The binder, an antibody Fv, covers a mostly helical surface of the YaaL family protein from Bittarella massiliensis, where nonpolar side chains lie among charged and polar ones. All structures and binding outcomes here are predictions, with no experimental measurements behind them.

Target sequence: MEAIIKARASARDWLRRAKGEEQPSDLEQILGDIARTNDELAAAVNRFNFSCDDLLIDAAAFEMQALESRLAFLYRKAKEKGLHIGAQG

Starting design: VH: QVQLVQSGAEVKKPGASVKVSCKASGYTFTDYYISWVRQAPGQGLEWMGWINPEDGTTSYNQKLQGRVTMTTDTSTSTAYMELRSLRSDDTAVYYCARLSKYIIDARDYWGQGTLVTVSS VL: DIVMTQSPDSLAVSLGERATINCKSSQSHSGGDAAAFRLTWYQQKPGQPPKLLIYWADILHSGVPDRFSGSGSGTDFTLTISSLQAEDVAVYYCQSSYFFLLTFGQGTKLEIK

Numbering runs sequentially along each chain, without a standard antibody scheme.

## Variant 1

Problem: VH Y32 and D105 have no stable target contacts, while VL Y98 hydrogen-bonds to target Q65 and rests against E68. What do VH Y32N, VH D105I and VL Y98R do together?

Solution: The trio is predicted to boost binding and becomes the running best. VH I105 meets target N38, VH N32 stays free, and VL R98 only grazes target E68. The added packing may help, but no substitution can be credited alone.

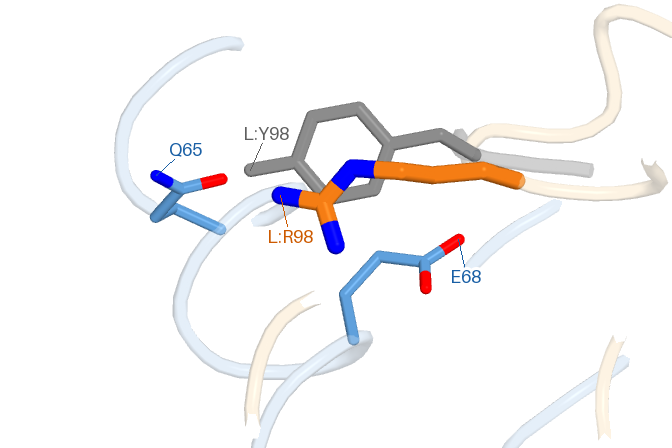
VL Y98R near target Q65 and E68, with the old side chain gray, the new one orange and target residues blue. Here and below, any dashes link polar atoms that lie close in one sampled model; a bond that most other predictions lack is treated as absent in the text.

## Variant 2

Problem: VL Y55 lies against target I85 and hydrogen-bonds to its backbone. Does removing the hydroxyl with Y55F matter?

Solution: Predicted binding is about the same, and the running best stands. VL F55 loses both contacts, suggesting they contribute little here.

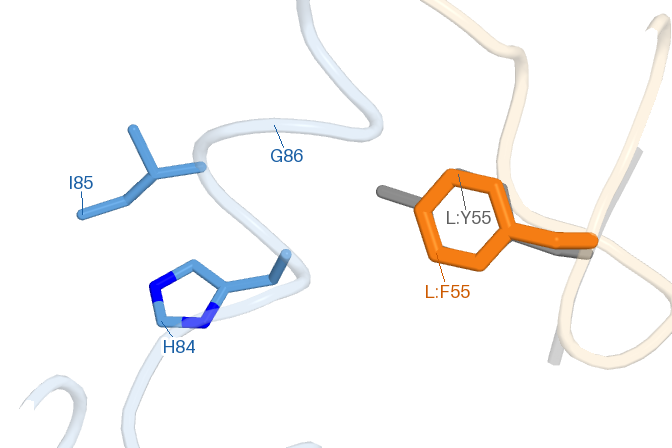
VL Y55F near target H84, I85 and G86.

## Variant 3

Problem: VH T57 touches target N46. How does the larger, nonpolar T57L fare?

Solution: This variant is predicted to bind better and becomes the running best. Leucine reaches target A43 as well as N46, probably burying more nonpolar surface.

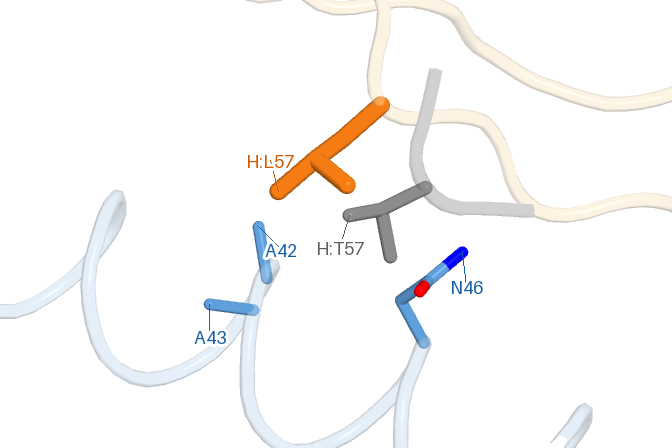
VH T57L near target A42, A43 and N46.

## Variant 4

Problem: VH Y102 sits against target S10, A11 and A35. What follows from Y102F?

Solution: Predicted binding is essentially unchanged, so tyrosine stays. Phenylalanine keeps those neighbors and adds target W14 and L31, implying that the hydroxyl is dispensable.

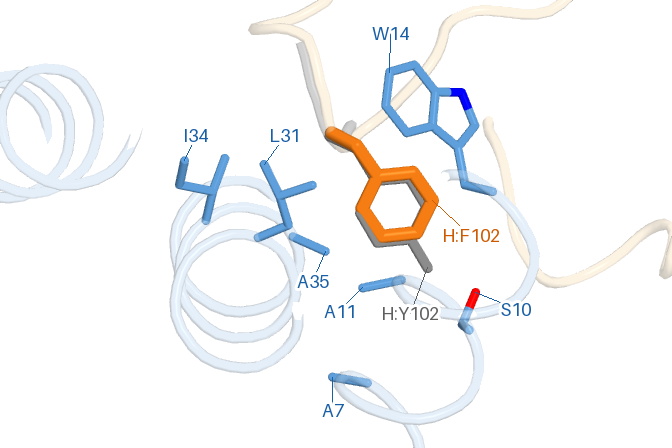
VH Y102F among target S10, A11, W14, L31 and A35.

## Variant 5

Problem: VH Y33 hydrogen-bonds to target D39 and the N38 backbone, and touches A42. VH K101 contacts target A35 and N38 and forms a salt bridge with D39, while VL S62 has no lasting partner. What happens with VH Y33Q, VH K101Y and VL S62I?

Solution: The combination is predicted to diminish binding and is dropped. The binder moves and VL I62 meets target Q88, but both new VH residues disengage. Losing their hold around target D39 is a plausible cause, though the effects cannot be separated.

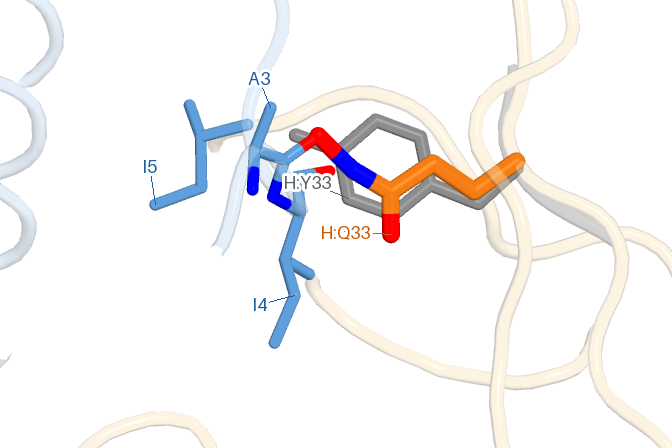
VH Y33Q with target A3, I4 and I5, the old binder laid onto the new pose.

## Variant 6

Problem: VH N32 makes no consistent contact, VH L57 touches target A43 and N46, and VL F37 lies along target Y75, R76 and K79. What comes of the VH reversions N32Y and L57T together with VL F37E?

Solution: The set is predicted to bind worse and is not kept. In an altered pose, VH Y32 stays free, VH T57 loses target A43, and VL E37 loses target R76. Reduced packing at either site could contribute.

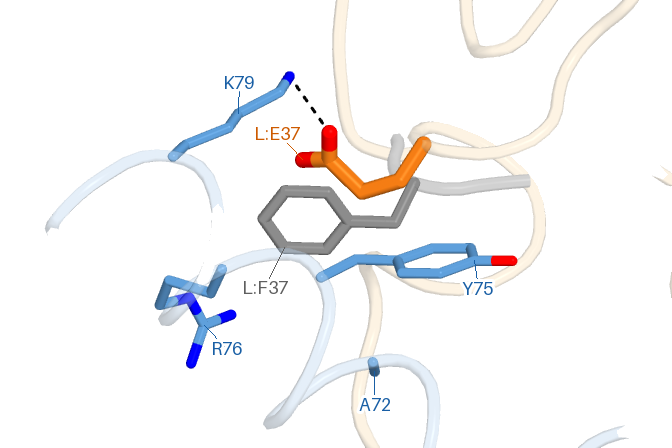
VL F37E near target A72, Y75, R76 and K79.

## Variant 7

Problem: VH Y33 engages target N38, D39 and A42. What does Y33D do alone?

Solution: It is predicted to diminish binding sharply, so tyrosine remains. The binder repositions and aspartate finds no stable partner. It probably lacks the reach for tyrosine's hydrogen bonds and packing, and its charge may repel target D39.

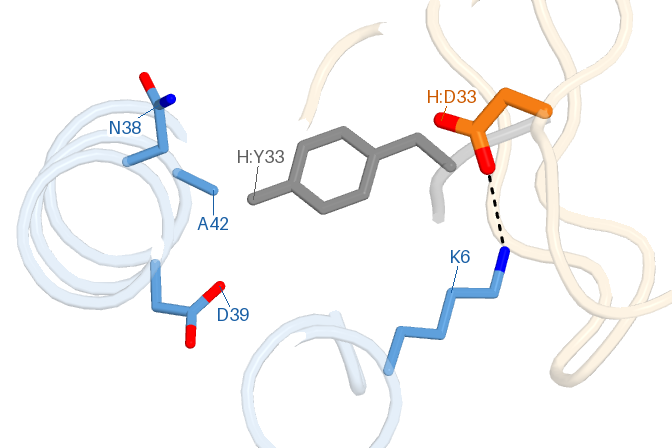
VH Y33D with target K6, N38, D39 and A42.

## Variant 8

Problem: VL F37 rests against target Y75, R76 and K79. How does F37E perform by itself?

Solution: The variant is predicted to bind worse and is set aside. Glutamate retains only target Y75 and forms no salt bridge with R76 or K79. A ring lying along their long side chains seems more useful than an opposite charge.

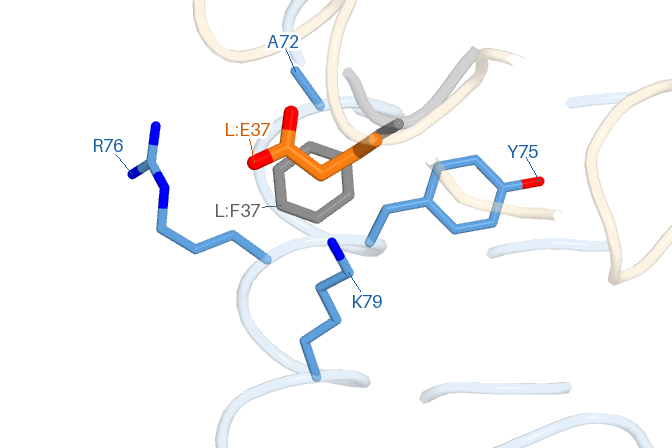
VL F37E beside target Y75, R76 and K79.

## Variant 9

Problem: VL R38 forms a salt bridge with target E68 and a hydrogen bond to its backbone. What is the effect of R38Y?

Solution: Predicted binding holds about level, and arginine stays. In a changed pose, tyrosine hydrogen-bonds to the backbone of target E68 and A72 and leans on E68 and Y75, while VL H29 gains a hydrogen bond to target E68. These contacts may offset the lost salt bridge.

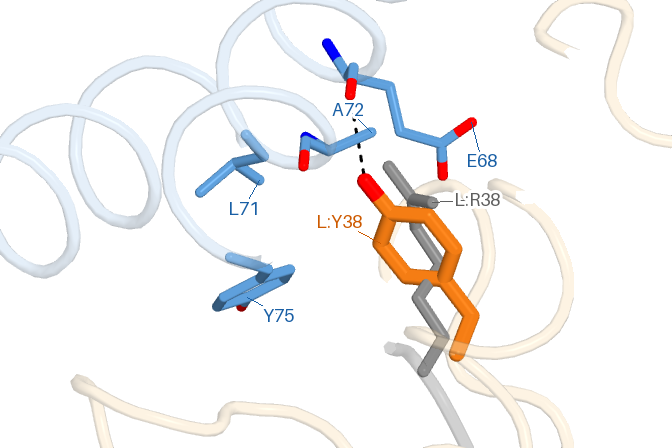
VL R38Y near target E68, L71, A72 and Y75.

## Variant 10

Problem: VH G26 has no regular target partner, VH Y33 engages target N38, D39 and A42, and VL F99 covers target M64, Q65 and E68. What results from VH G26I, VH Y33H and VL F99R?

Solution: Together they are predicted to bind far worse, and none is kept. The binder resettles with neither new VH residue engaged. VL R99 forms a salt bridge with target E68, but VL R38 loses its own. Replacing VH Y33 is a likely contributor, given variant 7.

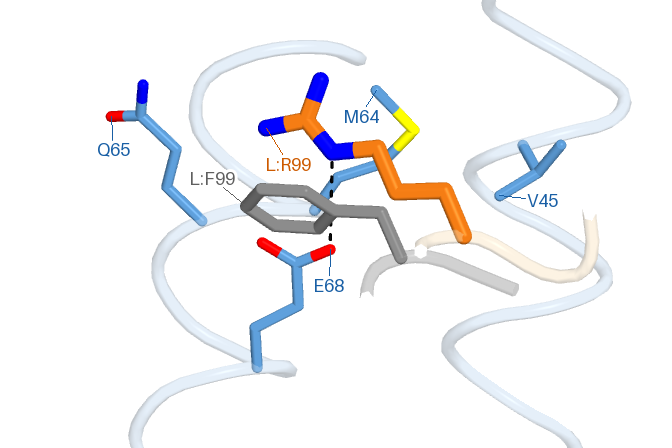
VL F99R near target V45, M64, Q65 and E68.

## Variant 11

Problem: VL F100 presses against target N38, L41 and A42. How does F100E fare?

Solution: Glutamate is predicted to diminish binding and is discarded. The binder moves, leaving it against target L41 and V45, nonpolar neighbors that probably accommodate a charge poorly.

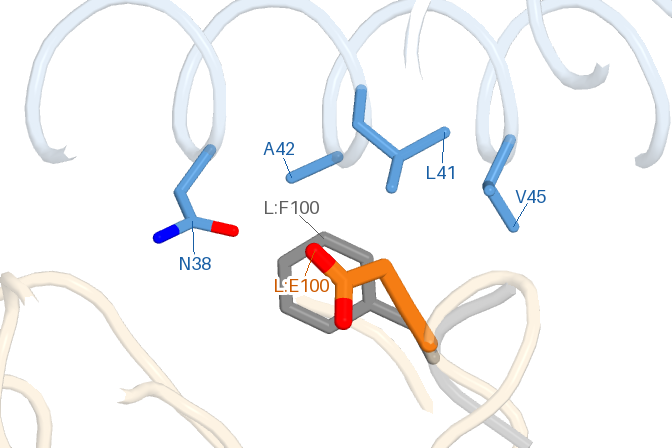
VL F100E near target N38, L41, A42 and V45.

## Variant 12

Problem: VH S100 has no persistent target contact. Does S100G make a difference?

Solution: The variant is predicted to bind worse, so serine stays. The pose changes and glycine just brushes target Q88. Contacts do not explain the loss, though glycine may loosen CDR-H3.

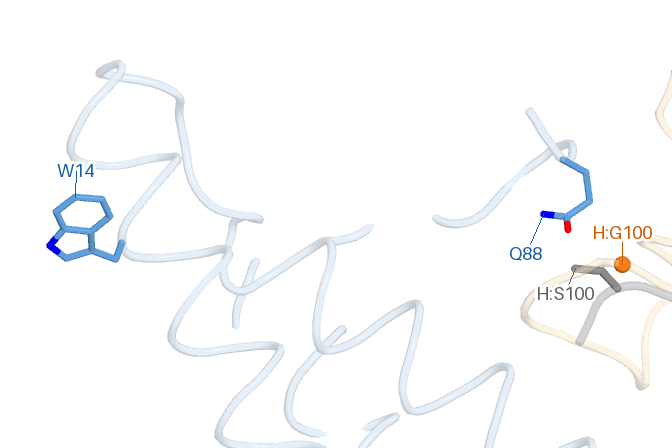
VH S100G with target W14 and Q88.

## Variant 13

Problem: VH Y102 contacts target S10, A11 and A35. What happens when Y102G removes the side chain?

Solution: This substitution is predicted to diminish binding and is not retained. In a new pose, glycine only skims target I34 and A35. Since phenylalanine is tolerated, the ring's bulk appears to be what counts.

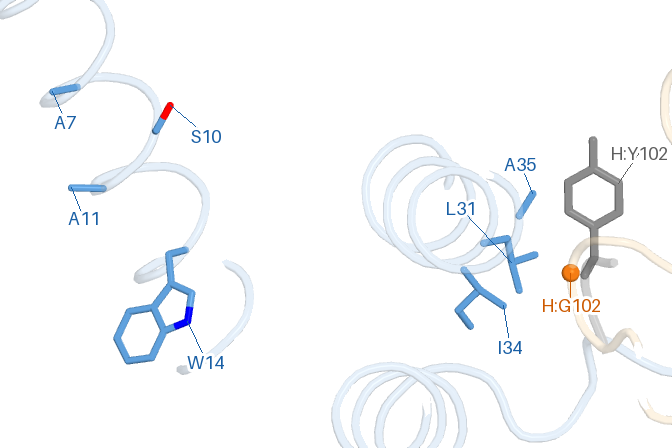
VH Y102G among target S10, A11, I34 and A35.

## Variant 14

Problem: VL F100 lies against target N38, L41 and A42. What happens when F100G removes this side chain?

Solution: The variant is predicted to bind far better and becomes the running best. Glycine scarcely reaches target L41, but the binder reseats: VH L57 trades target N46 for D39, VH Q65 meets target F50, and VH Y102 gains target L31. Removing bulk without adding glutamate's charge may permit a better overall fit.

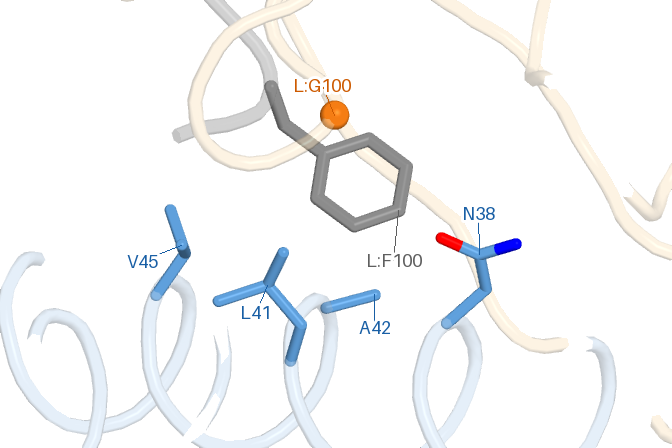
VL F100G near target N38, L41, A42 and V45.

## Variant 15

Problem: VH L57 now rests on target D39 and A42. What does L57F do?

Solution: It is predicted to bind far worse, and leucine stays. The binder is displaced, phenylalanine makes only glancing contact with target A43 and N46, and VH T58 loses its backbone hydrogen bond to target N46. The ring may be too bulky here.

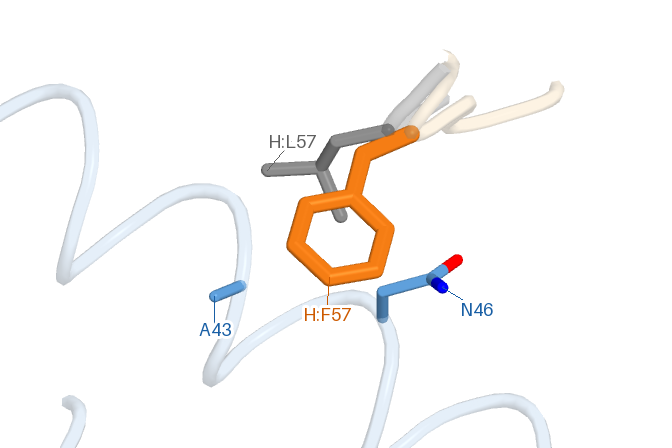
VH L57F near target A43 and N46, the old binder laid onto the new pose.

## Variant 16

Problem: VH I103 sits against target Y75 and I85. How does I103S fare?

Solution: Serine is predicted to diminish binding greatly and is dropped. It keeps target I85 but loses Y75 as the binder changes position. A small polar side chain probably cannot fill this hydrophobic site.

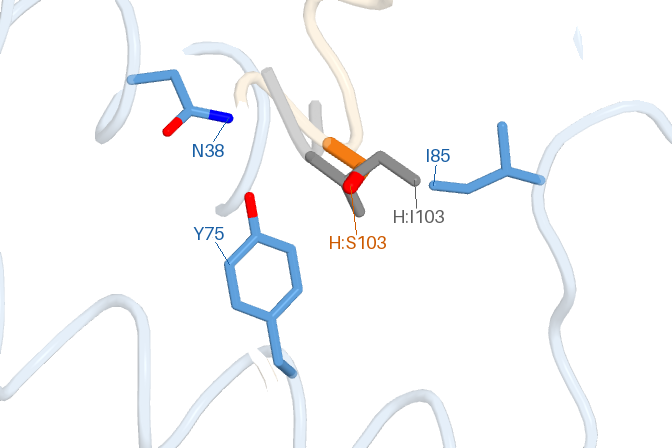
VH I103S near target N38, Y75 and I85, the old binder laid onto the new pose.

## What the target wants

The overall best is variant 14, which carries VH Y32N, T57L and D105I with VL Y98R and F100G. It is predicted to bind far better than the starting design, with a confidently modelled interface.

Final design: VH: QVQLVQSGAEVKKPGASVKVSCKASGYTFTDNYISWVRQAPGQGLEWMGWINPEDGLTSYNQKLQGRVTMTTDTSTSTAYMELRSLRSDDTAVYYCARLSKYIIIARDYWGQGTLVTVSS VL: DIVMTQSPDSLAVSLGERATINCKSSQSHSGGDAAAFRLTWYQQKPGQPPKLLIYWADILHSGVPDRFSGSGSGTDFTLTISSLQAEDVAVYYCQSSRFGLLTFGQGTKLEIK

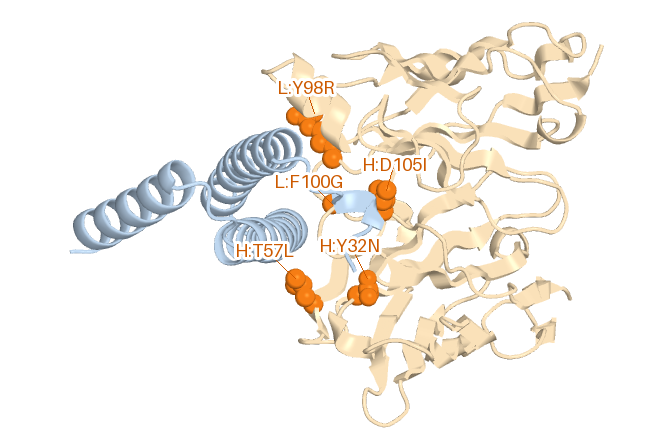
The whole final complex, with the target pale blue, the binder pale orange and side chains that differ from the start as orange spheres.

The predictions favor tyrosine at VH 33 to hydrogen-bond with target D39, and a medium-sized aliphatic residue, leucine, at VH 57 beside target A42. They favor an aromatic ring at VH 102 near target L31 and A35, a hydrophobic side chain at VH 103 against target Y75 and I85, and phenylalanine at VL 37 along target Y75 and R76. At VL 100, glycine does best of the residues tried.

VL 38, facing target E68, accepts arginine or tyrosine, and the hydroxyl of VL Y55 appears optional. VL F99 against target M64, Q65 and E68, and the salt bridge from VL D58 to target K79, persist in the final model, though neither is tested alone.

The predictions argue against acidic residues at VH 33, VL 37 and VL 100, glycine at VH 100 or 102, phenylalanine at VH 57, and serine at VH 103.